Q: The target is acyl carrier protein from Owenweeksia hongkongensis.

Target sequence: MSPAEVSEELLKFIQENLVDASLELTSKTDLHNVAGIDSMAMVEIILFIERKFGVSFSDDELNPKIFISVEVLSEAVLTHD

Starting antibody Fv, each chain numbered sequentially: VH: QVQLVQSGAEVKKPGSSVKVSCKASGGSYHILVISWVRQAPGQGLEWMGWILIVLGLTNYAQKFQGRVIITADESSNTAYMELNSLKSEDTAVYYCAKMERFEVKKSSSNSALVLDIWGQGTMVTVSS VL: DIVLTQTPLSLPVSLGDQASISCRSSQSLVYSNGRTNLHWYLQKPGQSPKLLIYKVSNRASGVPDRFSGSGSGTDFTLKISRVEAEDLGVYFCSQYTYKPPYTFGAGTKLELK

A model of the two together, with the target as the first chain:
Amino acid sequence: MSPAEVSEELLKFIQENLVDASLELTSKTDLHNVAGIDSMAMVEIILFIERKFGVSFSDDELNPKIFISVEVLSEAVLTHD
Amino acid sequence: QVQLVQSGAEVKKPGSSVKVSCKASGGSYHILVISWVRQAPGQGLEWMGWILIVLGLTNYAQKFQGRVIITADESSNTAYMELNSLKSEDTAVYYCAKMERFEVKKSSSNSALVLDIWGQGTMVTVSS
Amino acid sequence: DIVLTQTPLSLPVSLGDQASISCRSSQSLVYSNGRTNLHWYLQKPGQSPKLLIYKVSNRASGVPDRFSGSGSGTDFTLKISRVEAEDLGVYFCSQYTYKPPYTFGAGTKLELK
Repeated sequence: MSPAEVSEELLKFIQENLVDASLELTSKTDLHNVAGIDSMAMVEIILFIERKFGVSFSDDELNPKIFISVEVLSEAVLTHD
Repeated sequence: QVQLVQSGAEVKKPGSSVKVSCKASGGSYHILVISWVRQAPGQGLEWMGWILIVLGLTNYAQKFQGRVIITADESSNTAYMELNSLKSEDTAVYYCAKMERFEVKKSSSNSALVLDIWGQGTMVTVSS
Repeated sequence: DIVLTQTPLSLPVSLGDQASISCRSSQSLVYSNGRTNLHWYLQKPGQSPKLLIYKVSNRASGVPDRFSGSGSGTDFTLKISRVEAEDLGVYFCSQYTYKPPYTFGAGTKLELK
């Protein structure tokens, strides 16, 4: 999948399921401090990625830093082996 | 199929601690999230907290904050729940359960987090 | 915290009866995103709970179509059209949104008269 396709799917999922409808979510939005994404929402995102993109993150690939923004998260999905 | 196997029953004195284990096996899983839920005799279910094993991220119900410690051994896919300063009201069956995302098939990304696979339960009895 | 109140707490039935179990939430379970995360579990005697219905009305895999869920807002219902012996046990409603805590109703014991 292309970077734009991954980012679009992630933005759609998060916008529709995990944040207030009034929030204007972008790929650069700070997921924790602006969007209010907490640790439970991070679990939902990880599970969505596994099912939607067929990606199975290894221990080395998963860390809290990949959840800074959709942009960073998309890069983690795309660089997955 | 994922299976969750818990450690055996325990009898404890008030003021002591208990540590219950929950080992996941027999399935394909890369993201393992384990919740802990207890059930006092004749009572309902009470959520205690969860752990995302690979990141060590935890969340605790406020009632148990400061008394419960949930940990994991990622190499063995085993979660642990330790409850400190035990009281007689902590007598209960303690369950672990795997959280799973279930989708609603109609045309949306509509889904829910549910407790899909449950361990067999561990009876913890606190008595003097 | 969201309190779920189940009624009745005990429901005696004969096999073949229709059964109806109510779950009332202390606040609306319809969030700003339109999601309603109300679930039902069955705990048979001596067993762990098992997921029955998720998101109000969706049956989990392997759950017979005699089970149905309905409701909105604060009032939810689980119905069993024809009770069978394997349906006996304690039914719990539960709610989870993406924010803790998970909460459960106190349970409804479905038992023979």

A: All structures and binding outcomes here are predictions, with no measurements behind them.

Q: The first variant changes light S to Y at position 32 and K to Y at position 99. The serine grazes target D20 and A21, the lysine D38. What happens?

A: Predicted affinity is essentially unchanged, so the starting design remains the parent sequence. Light Y32 lies against target L18, V19 and D20, and light Y99 against D38, without evident benefit.

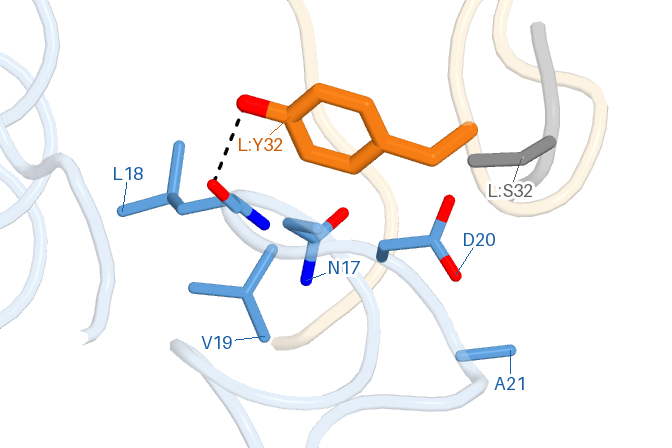
Light S to Y at position 32 near target L18, V19 and D20, with the old side chain gray, the new orange and target residues blue. Throughout, dashed lines are the polar contacts of just the one model drawn; the text follows the consensus of the predictions, so the two can differ.

Q: What about heavy L to R at position 113 and light Y to R at position 96, which touch target E44 and M40 respectively?

A: Computed binding goes down, and no reliable pose emerges. Charge may be poorly tolerated beside the greasy target M40.

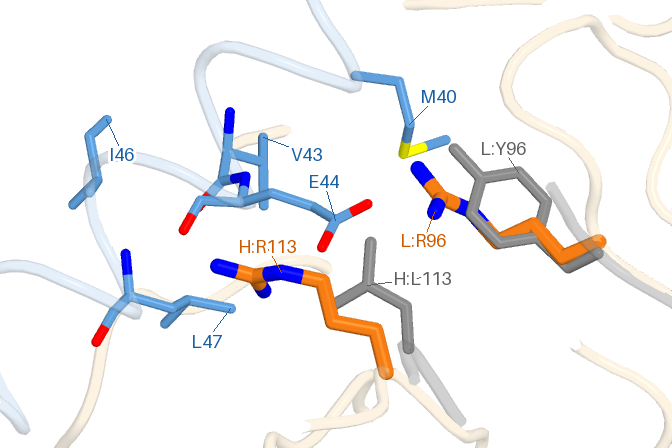
Arginines at heavy 113 and light 96, laid onto the earlier pose near target M40 and E44.

Q: Next come heavy L to N at position 55, heavy S to V at position 111 and light N to W at position 33. The leucine contacts target L62 and N63, the serine brushes F13, and the asparagine meets E16.

A: Computed binding holds roughly steady, and the parent sequence stays. Heavy N55 hydrogen-bonds to the target L62 backbone and light W33 still meets E16, suggesting an even trade.

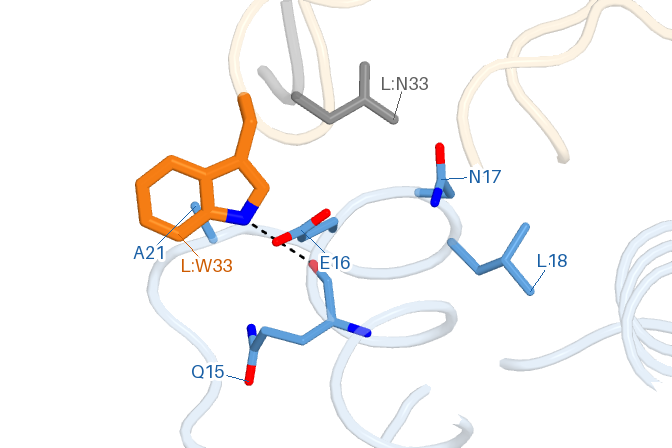
Light N to W at position 33 beside target E16.

Q: And heavy H to Y at position 30 with R to Q at position 101? The histidine rests on target S56, the arginine on L47 and F48.

A: Predicted affinity increases greatly, and this becomes the parent sequence. Heavy Y30 meets target E50. Heavy Q101 fits against target F13, L47, F48 and R51, hydrogen-bonding to R51 and the E44 and F48 backbones. A neutral amide plausibly suits the neighborhood of R51 better than another positive charge, though neither substitution is isolated.

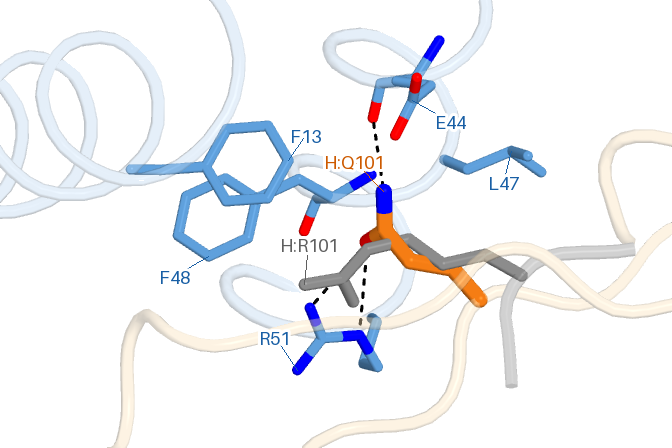
Heavy R to Q at position 101 among target F13, E44, L47, F48 and R51.

Q: Take heavy I to A at position 31, heavy L to A at position 113 and light Y to N at position 102. The isoleucine spans target I46, L47, E50 and S56; the others touch E44 and M40 respectively.

A: The set is computed to be strongly unfavorable. The pose shifts, heavy A31 keeps only target I46, and the other two largely disengage, probably through lost hydrophobic bulk.

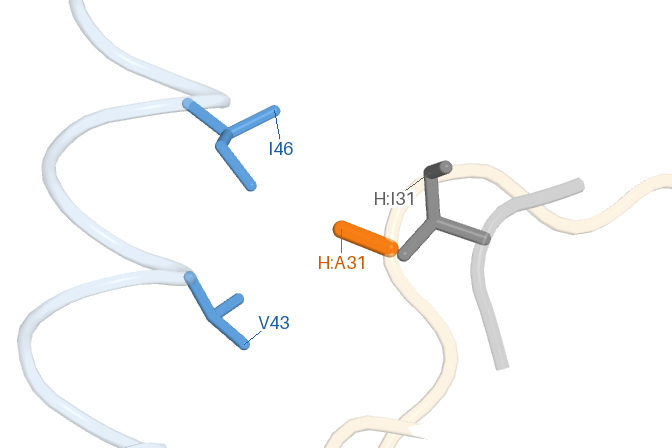
Heavy I to A at position 31 near target V43 and I46, the old binder laid onto the new pose.

Q: How about heavy L to F at position 55 and L to I at position 113? The first leucine touches target D59 and L62, the second E44.

A: Predicted affinity decreases. Heavy I113 retains target E44, while heavy F55 loses D59, so the rigid ring may fit less well.

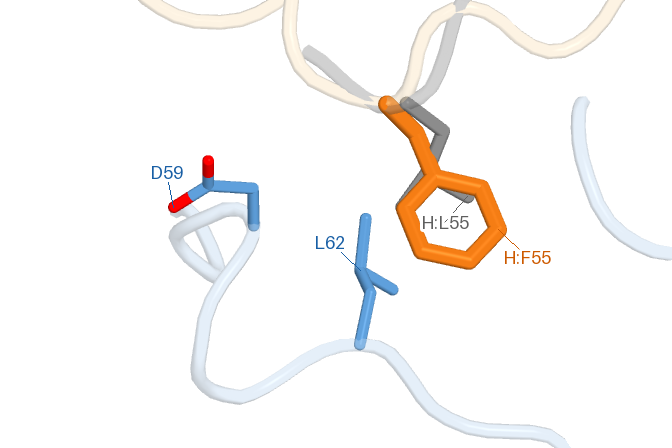
Heavy L to F at position 55 beside target D59 and L62.

Q: Heavy L52 skims target V43 and I46, and light Y96 leans on M40. What of L to M at position 52 with Y to S at position 96?

A: Computed binding goes down sharply, leaving no dependable pose to interpret. Both variants removing the light 96 ring have this problem, so it may support the site.

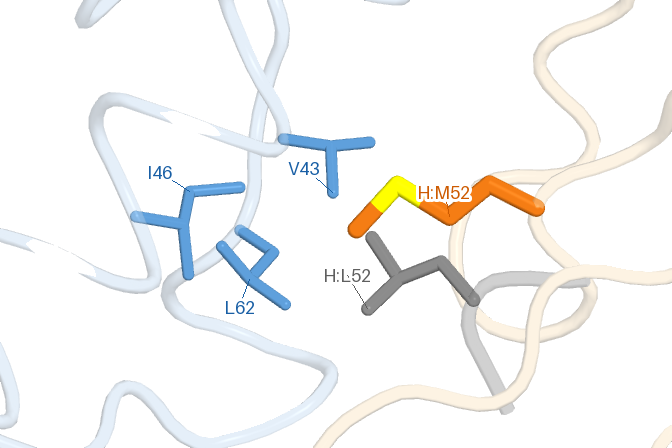
Heavy L to M at position 52 near target V43 and I46.

Q: Consider heavy Y to R at position 30, I to L at position 31 and L to V at position 52. The first two touch target E50, the isoleucine also I46, L47 and S56, while the third grazes V43 and I46.

A: Predicted affinity hardly moves, and none is kept. In a shifted pose, heavy R30 forms a salt bridge with target E50 and heavy V52 meets S39 and V43, perhaps offsetting heavy L31's loss of E50 and S56.

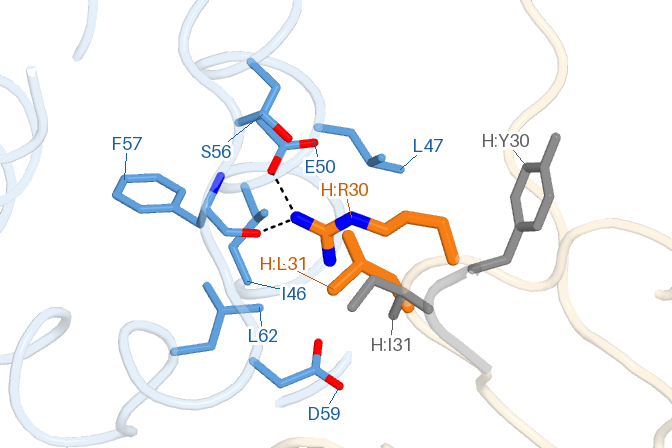
Leucine at heavy 31 and arginine at heavy 30 near target I46 and E50, the old binder laid onto the new pose.

Q: What follows from heavy S to R at position 108, heavy N to Y at position 110 and light Y to F at position 96? The serine has no stable partner, the asparagine brushes target E16 and N17, and the tyrosine touches M40.

A: Computed binding goes up, and all three enter the parent sequence. Heavy Y110 lies across target K12, F13 and E16, hydrogen-bonding to the F13 backbone and, through its own backbone, to N17. That broader coverage may explain the gain, since heavy R108 only skims the target and light F96 has no lasting contact.

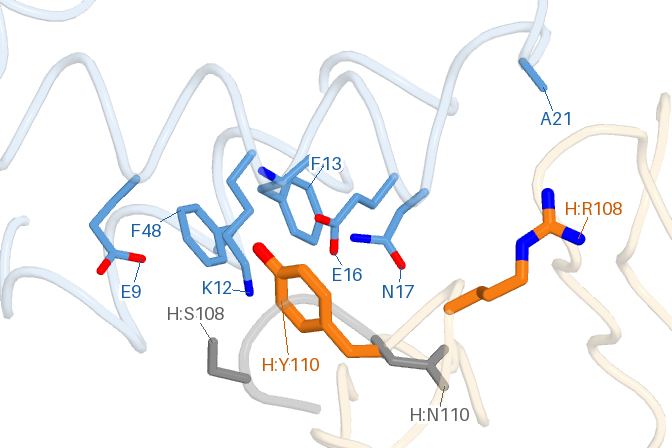
Tyrosine at heavy 110 and arginine at heavy 108 near target K12, F13, E16 and N17.

Q: Then heavy Y to F at position 110, altering that same tyrosine, plus light S to R at position 32, whose serine hydrogen-bonds to target D20 and A21?

A: There is a large decrease in predicted affinity. Heavy F110 loses target K12, E16 and the F13 backbone bond, while light R32 turns to L18 and V19. Either missing hydroxyl could matter.

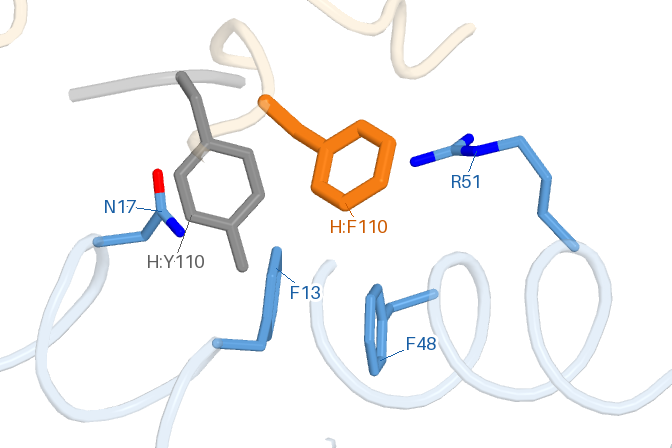
Heavy Y to F at position 110 near target F13 and N17, the old binder laid onto the new pose.

Q: Heavy Y30 now rests on target S56, and heavy S109 hydrogen-bonds to N17. What about Y to R at position 30 and S to T at position 109?

A: Computed binding stays about level, so neither is carried forward. Heavy R30 keeps target S56 and bonds through its backbone to E50, possibly balancing heavy T109's lost bond to N17.

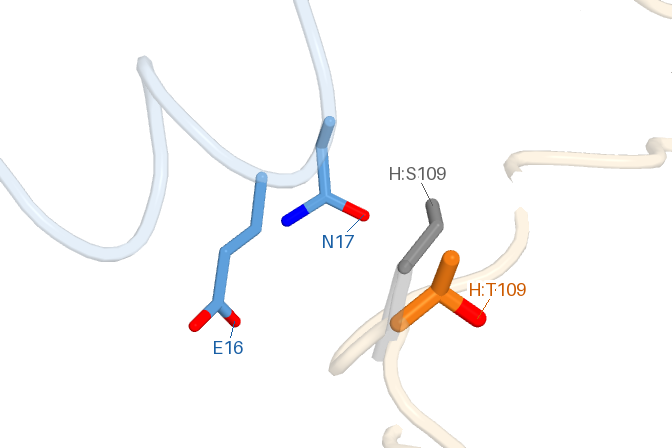
Heavy S to T at position 109 beside target E16 and N17.

Q: Suppose heavy I to L at position 31 and S to T at position 109 join light Y to R at position 98. The isoleucine covers target I46, L47, E50 and S56, the serine bonds to N17, and the tyrosine lacks a consistent partner.

A: This is computed to be highly unfavorable. Light R98 pairs with target D38, but the pose shifts, heavy L31 loses E50 and S56, and heavy T109 trades N17 for F48. Those losses may outweigh the salt bridge.

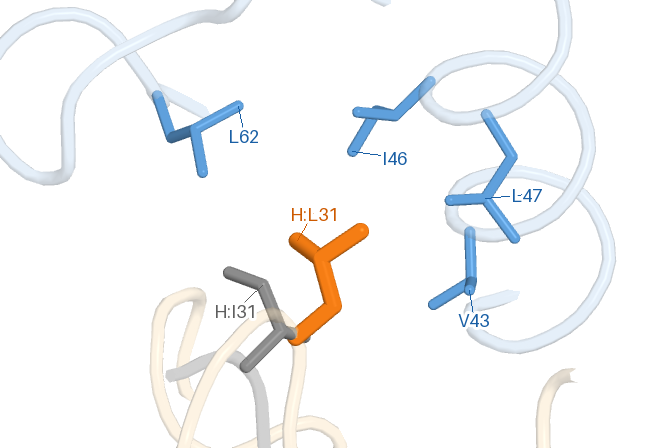
Heavy I to L at position 31 near target V43, I46 and L47, the old binder laid onto the new pose.

Q: And just heavy I to L at position 31 with light Y to R at position 98, from the same contacts?

A: Predicted affinity again decreases steeply, so the drop does not require the threonine. The pose shifts, light R98 meets target L18, and heavy L31 holds only I46 and L47. Isoleucine's branching may seat the loop better.

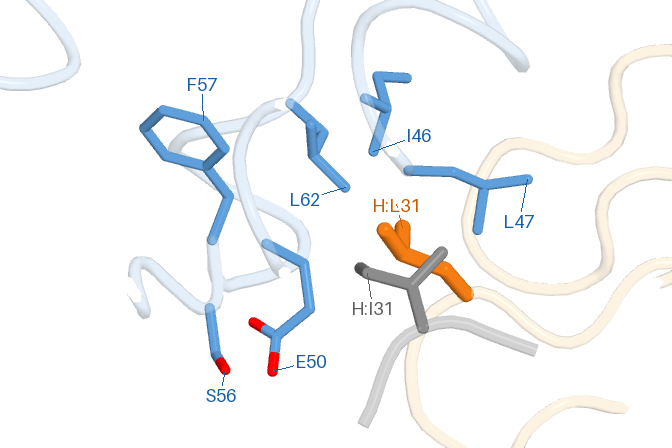
Heavy I to L at position 31 among target I46, L47, E50 and S56.

Q: What about heavy Y to R at position 30, heavy S to T at position 111 and light Y to R at position 98? The first touches target S56, the second F13 and N17, the third nothing steadily.

A: The combination is computed to be favorable and becomes the parent sequence. Heavy R30 keeps target S56, heavy T111 adds a hydrogen bond to N17, and light R98 touches A41 and forms a salt bridge with D38. The added polar pairings probably help, but credit cannot be divided.

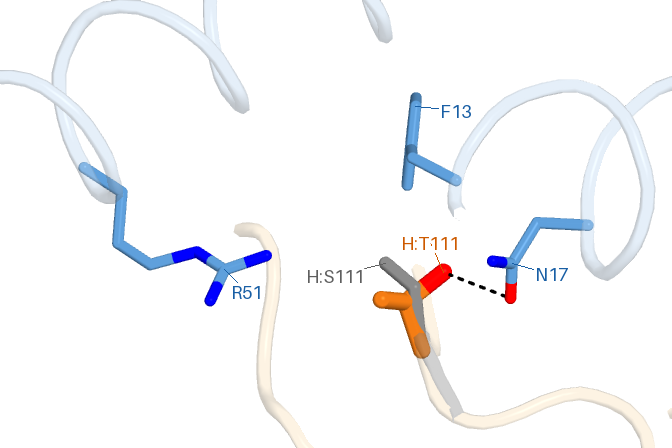
Heavy S to T at position 111 beside target F13 and N17.

Q: Now take heavy I to L at position 31, heavy L to V at position 52 and light K to G at position 99. The isoleucine holds its usual patch, the leucine touches target V43, and the lysine has no regular contact.

A: Computed binding goes far down. Heavy V52 reaches target S39 and V43, but heavy L31 retains only I46. Leucine at heavy 31 again looks costly, although its one neutral combination suggests that context matters.

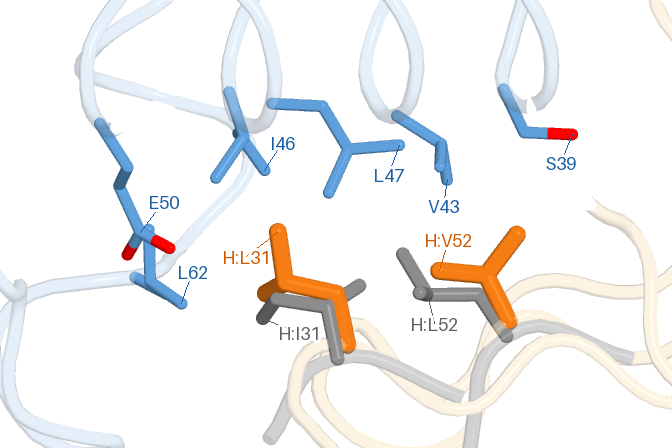
Leucine at heavy 31 and valine at heavy 52 near target S39, V43 and I46, the old binder laid onto the new pose.

Q: And heavy L to F at position 55 with S to T at position 109? The leucine contacts target D59 and L62, and the serine bonds to N17.

A: Predicted affinity decreases. Heavy F55 merely brushes target I46. Heavy T109 gains target K12, F13, E16 and F48, but heavy Y110 loses K12 and its F13 backbone bond, suggesting that the neighbors compete.

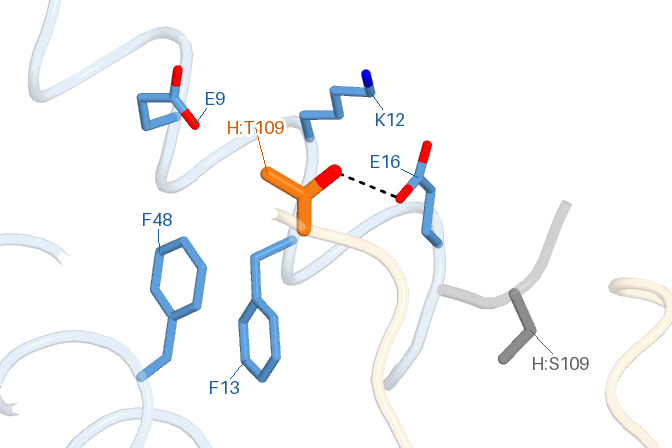
Heavy S to T at position 109 near target K12, F13 and E16, the old binder laid onto the new pose.

Q: Which design comes out best?

A: The one carrying heavy R30, Q101, R108, Y110 and T111 with light F96 and R98. Its predicted affinity is far above that of the start, and its interface is modelled with confidence.

Final sequence: VH: QVQLVQSGAEVKKPGSSVKVSCKASGGSYRILVISWVRQAPGQGLEWMGWILIVLGLTNYAQKFQGRVIITADESSNTAYMELNSLKSEDTAVYYCAKMEQFEVKKSRSYTALVLDIWGQGTMVTVSS VL: DIVLTQTPLSLPVSLGDQASISCRSSQSLVYSNGRTNLHWYLQKPGQSPKLLIYKVSNRASGVPDRFSGSGSGTDFTLKISRVEAEDLGVYFCSQFTRKPPYTFGAGTKLELK

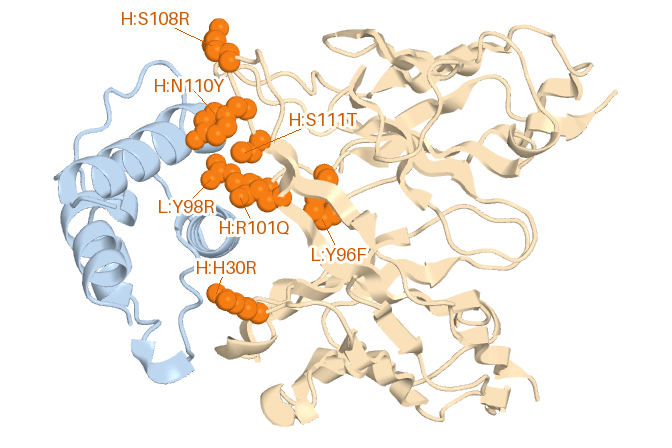
The final complex, target pale blue and binder pale orange, with side chains that differ from the start as orange spheres.

Q: What does this target want from a binder?

A: The predictions favor hydrophobic cover over target M40, V43, I46 and L47, supplied by heavy I31, V33, W50, L52, M99 and L113. Around it they favor polar partners: a neutral amide at heavy 101 beside target R51, tyrosine at heavy 110 and threonine at heavy 111 along target F13 and N17, and arginine at light 98 opposite target D38. Heavy 30 accepts tyrosine or arginine.

They generally disfavor shrinking or reshaping heavy I31, replacing heavy L113, putting phenylalanine at heavy 55 or 110, and removing the ring at light 96. Because the substitutions come in groups, each single-position preference remains an inference.